# Mutating a minibinder against a putative pre-16S rRNA nuclease

A tryptophan on a target helix, beside strands bearing both nonpolar and charged side chains, is the landmark of this site. The target is the putative pre-16S rRNA nuclease of Pseudomonas aeruginosa, and the design is a 63-residue minibinder.

Target sequence: MASDKPLRLLLGFDYGTRQIGVAVGQAVTGQARELCVLKAQNGVPDWNRVEALIKEWQPDAIVVGLPLNMDGSPSEMSERAEKFGRRLNGRFNLPVFTHDERLTTYAAKGERLAQGQRDGYRERPVDALAAALLLEGWLAEHPD

Starting binder: REEIYRLWRRHFGEDGSIAASFFVPLFTDEELKSAIEEMRKRGISGPREINDFLYELYEEKNR

All structures and binding outcomes here come from computed models of the complex, not from measurement.

Binder helices 2 and 4 form the starting interface. The binder's I18, A19 and P47 surround target W57, its F22 lies across the target strands, and its D52 and E56 pair with target R8.

## 1. D15S, R42K, E56D

When it comes to D15S, R42K and E56D, predicted binding stays about where it was. On helix 2, S15 replaces a like-charge approach to target E56 with a hydrogen bond. Binder D56 keeps the salt bridge to target R8, and position 42 makes no steady contact. Binder N51 loses its hydrogen bond to target Q26, possibly offsetting a gain. The starting design stays.

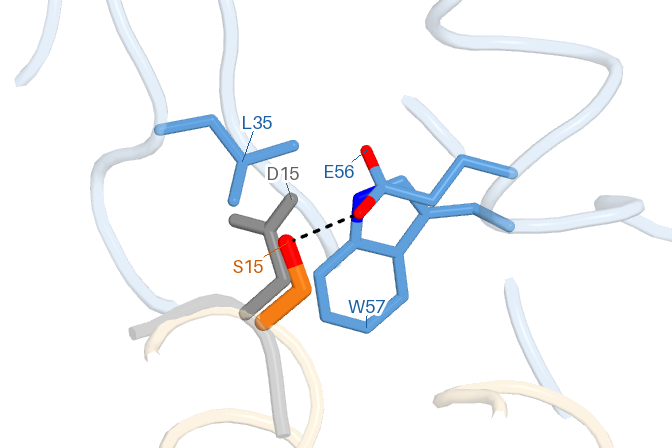
D15S is shown with the old side chain gray, the new one orange, and target L35, E56 and W57 blue. Only one of the repeated predictions is pictured each time, with dashes for its possible hydrogen bonds; the text goes by what most predictions agree on, which may be fewer bonds.

## 2. R1K, D15S, E59K

Following R1K, D15S and E59K, the complex shows improved predicted binding. Neither lysine steadily touches the target, while S15 again hydrogen-bonds to target E56. Relief of charge repulsion is a plausible contributor, though it is not isolated. This candidate becomes the best design so far.

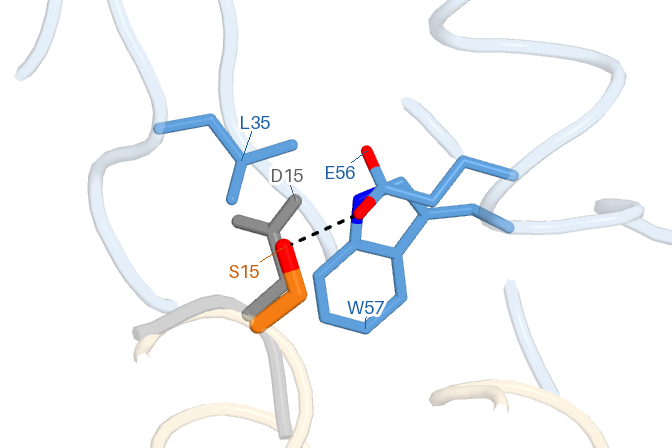
D15S appears beside target L35, E56 and W57.

## 3. F27L, N51S, E56D

For this binder, combining F27L, N51S and E56D is predicted to help binding. On helix 4, the smaller S51 still touches target L9 and hydrogen-bonds to Q26, and D56 still pairs with target R8. Loop position 27 has no steady contact, but nearby binder F23 and L26 now reach target V28 and T29. That packing may outweigh a lost backbone hydrogen bond from binder S21 to target R33. All three mutations carry forward.

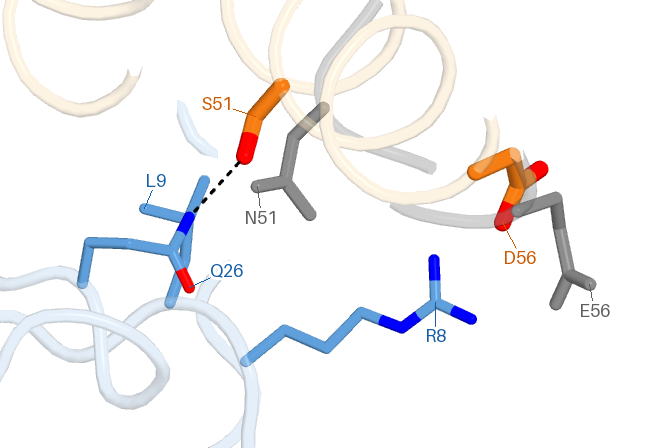
N51S and E56D are drawn with target R8, L9 and Q26.

## 4. S15D, R48K

With S15D and R48K, predicted binding gets worse. D15 returns a negative charge to the vicinity of target E56. On helix 4, K48 preserves the salt bridge to target D60 but loses arginine's hydrogen bond to the Q58 backbone. Either change could matter, and neither is kept.

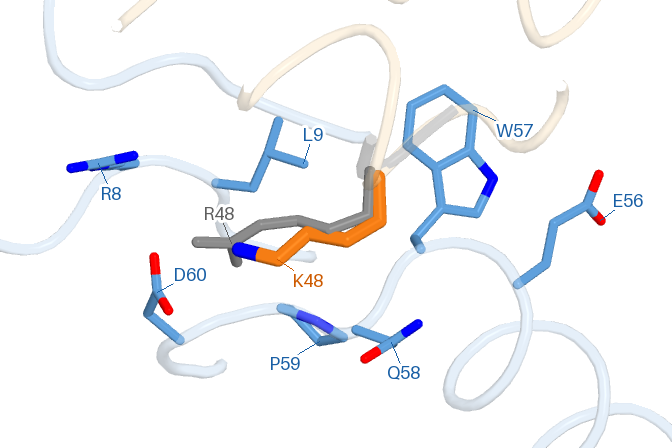
R48K is shown near target W57, Q58 and D60.

## 5. P47R, R48H

Following P47R and R48H, modelled binding is greatly impaired. R47 gains a salt bridge to target E56, but H48 trades the salt bridge with target D60 for a hydrogen bond and no longer bonds to the Q58 backbone. Losing arginine's charge and reach, or proline's rigidity, may be responsible. Both mutations are dropped.

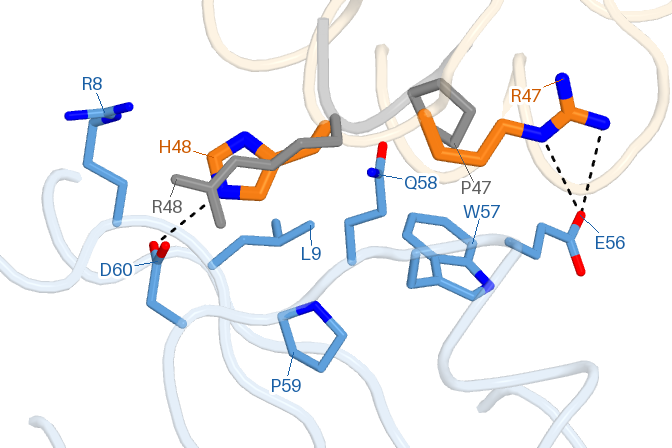
P47R and R48H appear with target E56, W57, Q58 and D60.

## 6. E14D, P47K

For this binder, E14D with P47K is predicted to hinder binding severely. Position 14 has no steady contact, and K47 rests against target E56 and W57 as proline does. Packing on target T29 and L9 disappears elsewhere, but the contacts do not readily explain so large a drop. The candidate is set aside.

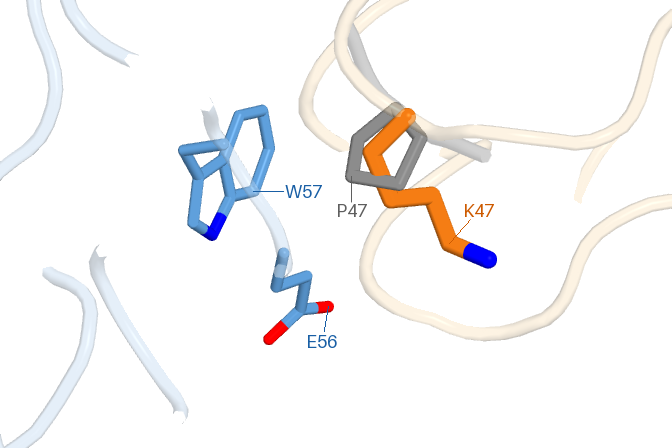
P47K is drawn against target E56 and W57.

## 7. S15D, F22L, S51N

When it comes to S15D, F22L and S51N, predicted binding gets worse. L22 reaches the same target strand residues as phenylalanine, and N51 keeps serine's partners. However, D15 again faces target E56, and binder D56 loses its salt bridge to target R8. The cost may be shared, and nothing carries forward.

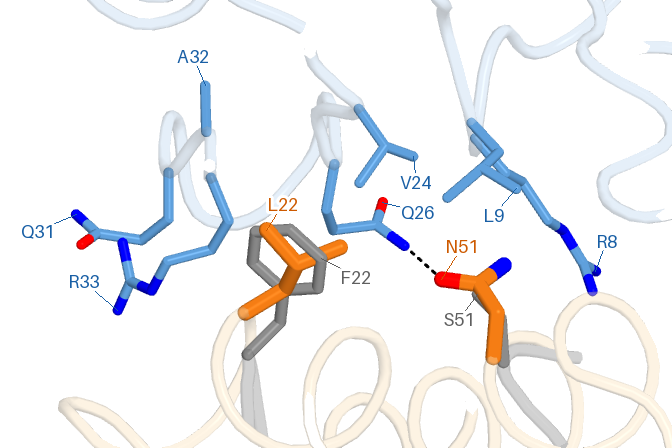
F22L and S51N are shown with target L9, V24, Q26 and R33.

## 8. F22R, P47Y, S51T

Following F22R, P47Y and S51T, the complex shows far poorer predicted binding. The binder cannot be placed reliably, so its new contacts are unknown. A charge on the patch that F22 covers could be disruptive, as could a bulky ring beside target W57. The candidate is discarded.

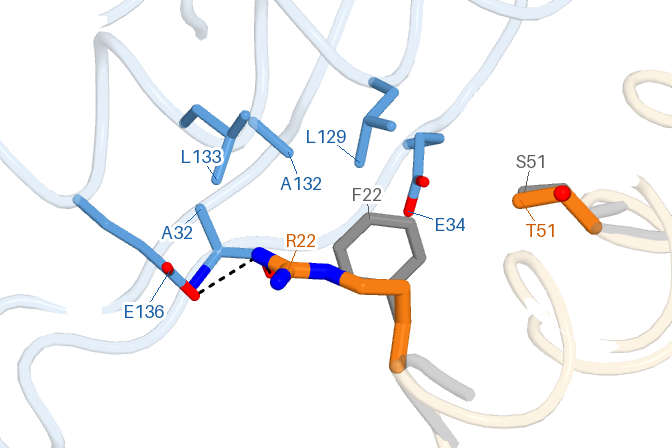
F22R and S51T are shown with the old binder laid onto the new pose, near target A32, E34, L133 and E136.

## 9. S15Y, F22H, F23V

Together, S15Y, F22H and F23V are expected to hinder binding greatly. Y15 packs against target L35, E56 and W57 without serine's hydrogen bond. H22 loses target V24, while V23 loses target V28 and only grazes Q26. Thinner nonpolar coverage of the strands may contribute. The best design so far stands.

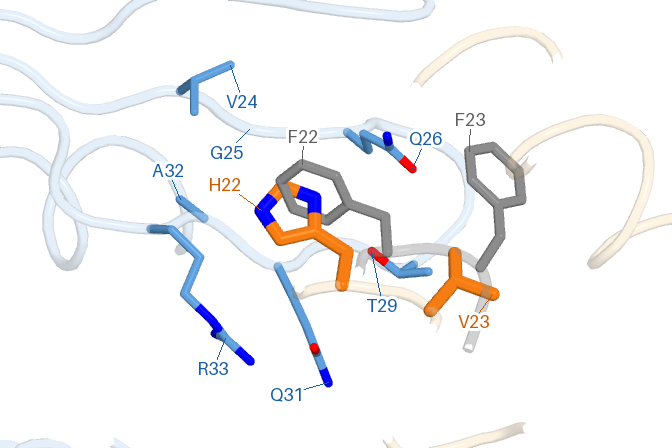
F22H and F23V appear beside target V24, Q26, Q31 and R33.

## 10. L7A, S15D, I18S

With L7A, S15D and I18S, predicted binding gets far worse. Binder I18 spans target R33, L35 and W57, whereas the small, polar serine merely brushes W57. That lost packing is a likely cause, although D15 also restores the like-charge pairing and L7A, away from the interface, could loosen the fold. None is retained.

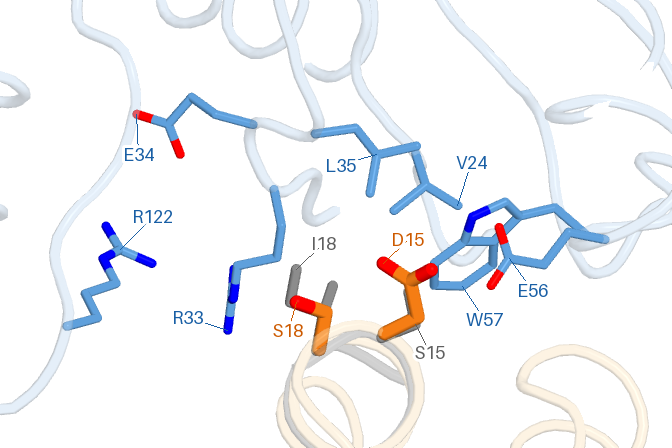
S15D and I18S are drawn with target R33, L35, E56 and W57.

## 11. K1R, S15D, S17V

Following K1R, S15D and S17V, computed binding is essentially unchanged. D15 gives up the hydrogen bond to target E56, and R1 only skims target D119. Binder V17 and Y5 gain packing on target Y121, which may compensate. Aspartate at 15 is thus tolerable in some settings, but the candidate is not adopted.

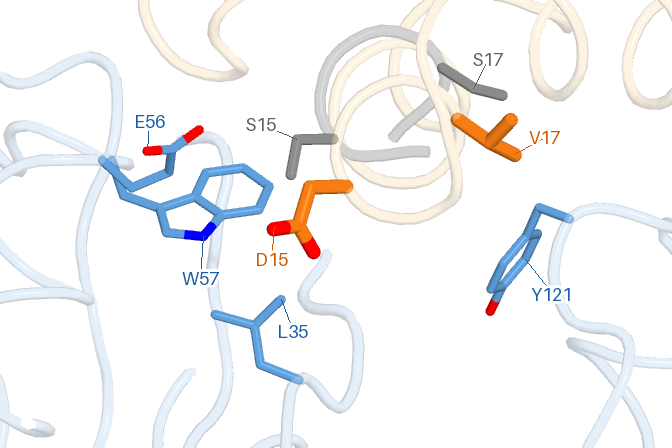
S15D and S17V are shown near target E56, W57 and Y121.

## 12. I18Y, F22Q, S51Y

For this binder, I18Y, F22Q and S51Y are predicted to hinder binding sharply. Y18 and Y51 hydrogen-bond to the target backbone at E34 and R8, respectively, but Q22 contacts only target Q26. Binder S21 also loses its hydrogen bond to target R33. The larger rings may disturb the fit despite their new bonds. All three are dropped.

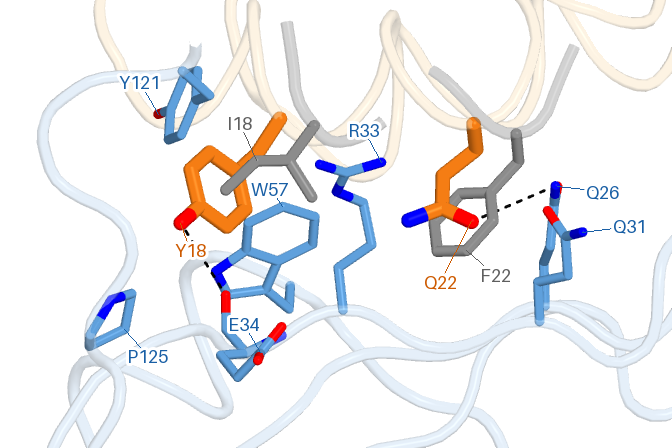
I18Y and F22Q appear with target Q26, E34, W57 and Y121.

## 13. W8F, S17A

When it comes to W8F and S17A, predicted binding gets slightly better. Neither position, on helices 1 and 2 respectively, steadily contacts the target before or after. Binder E14 gains a salt bridge to target R124, perhaps through a small shift in helix packing. This becomes the best design so far.

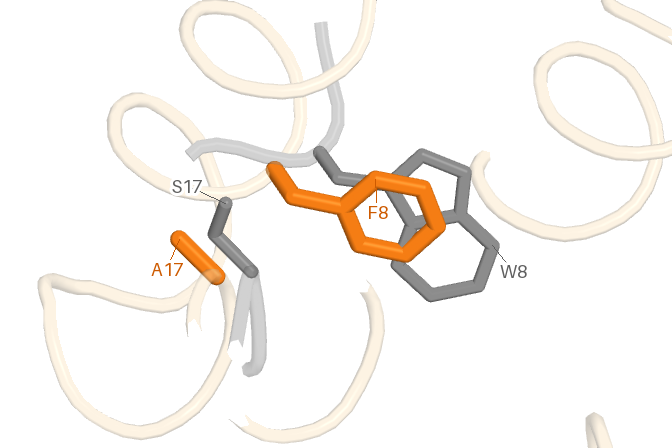
W8F and S17A are shown with no target residue close enough to draw.

## 14. R6E, F22Q, S51D

Following R6E, F22Q and S51D, the complex shows impaired predicted binding. Position 6 stays out of steady contact, and D51 adds a salt bridge to target R8. Q22 keeps only target Q26 and R33, while binder F23 loses its packing and E14 its salt bridge. These losses seem to outweigh the new pairing, and the candidate is discarded.

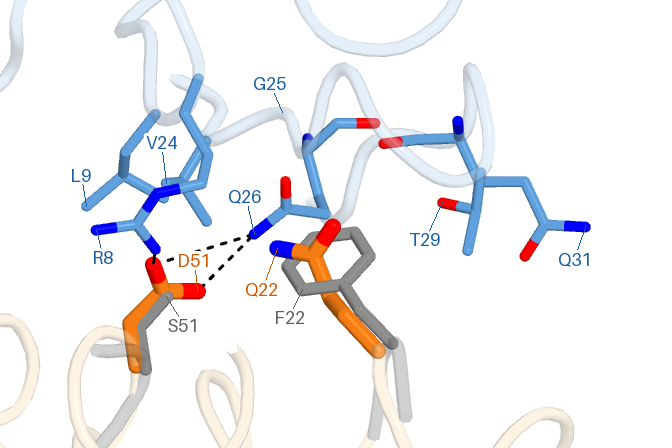
F22Q and S51D are drawn beside target R8, L9, V24 and Q26.

## 15. F22N, Y58M

For this binder, F22N with Y58M is roughly neutral for predicted binding. M58 touches target V28 as tyrosine does. N22 covers less of the strands but hydrogen-bonds to target Q26 and the Q31 backbone, suggesting that well-placed polar bonds can make up for the ring. Neither mutation is kept.

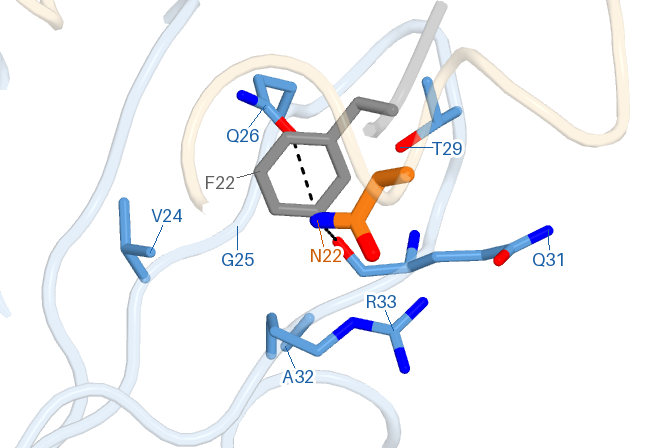
F22N is shown with target Q26, T29, Q31 and A32.

## 16. L26D, P47M

With L26D and P47M, predicted binding stays about level. D26 gives up only glancing contact with target V28 and T29. The flexible, uncharged M47 takes over proline's packing on target E56 and W57, so proline itself appears dispensable. The best design so far is unchanged.

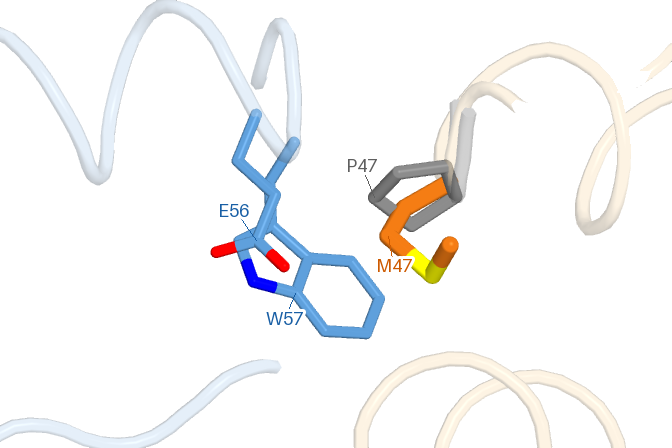
P47M appears next to target E56 and W57.

## 17. S15Q, S51T

Following S15Q and S51T, modelled binding is about the same. Q15 preserves the hydrogen bond to target E56, and T51 the one to target Q26. Both neutral polar replacements seem to do serine's job, and neither carries forward.

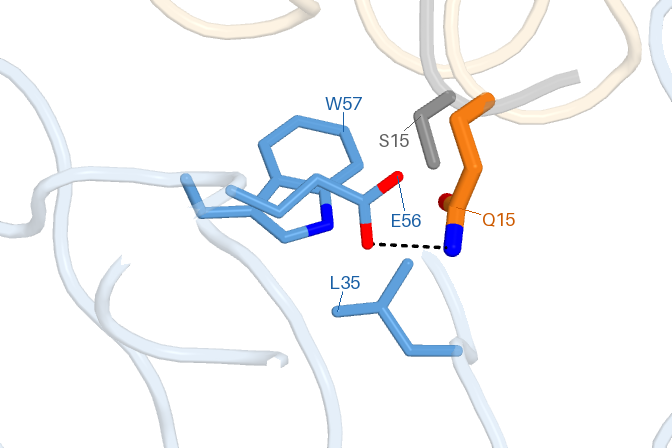
S15Q is drawn with target L35, E56 and W57.

## The overall best design

Candidate 13 is the overall best: KEEIYRLFRRHFGESGAIAASFFVPLLTDEELKSAIEEMRKRGISGPREISDFLYDLYKEKNR

It carries R1K, W8F, D15S, S17A, F27L, N51S, E56D and E59K. Its predicted binding is far better than the starting design's, and its interface is modelled with confidence.

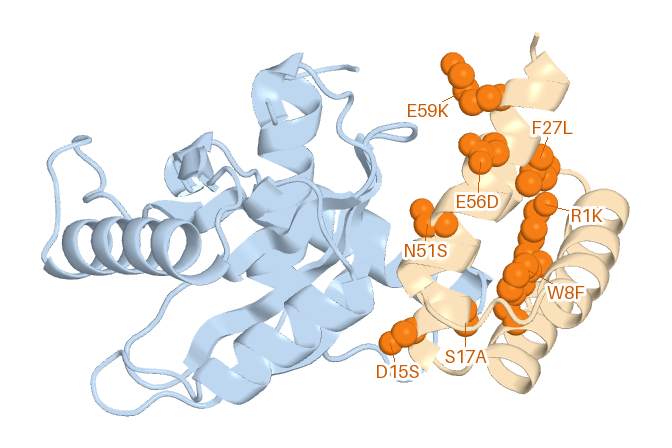
The whole final complex shows the target in pale blue and the binder in pale orange, with side chains that differ from the start as orange spheres.

## What this target wants

Because the mutations come in groups, single-position preferences are inferences. Around target W57, the predictions favor nonpolar packing from binder I18, A19 and proline or methionine at 47. Across the target strands and V28, they favor binder F22 and F23, although asparagine at 22 is tolerated alongside Y58M.

They also favor a neutral hydrogen-bond donor at binder 15 for target E56, and serine or threonine at binder 51 for target Q26. Binder R48 suits target D60 and the Q58 backbone. Acidic side chains at binder 52 and 56 meet target R8, and binder E14 may add a little through target R124.

The predictions argue against combinations that put positive charge or tyrosine at binder 47, serine or tyrosine at 18, or lysine or histidine at 48. Most replacements of binder F22 also accompany poorer predicted binding, even where new hydrogen bonds appear.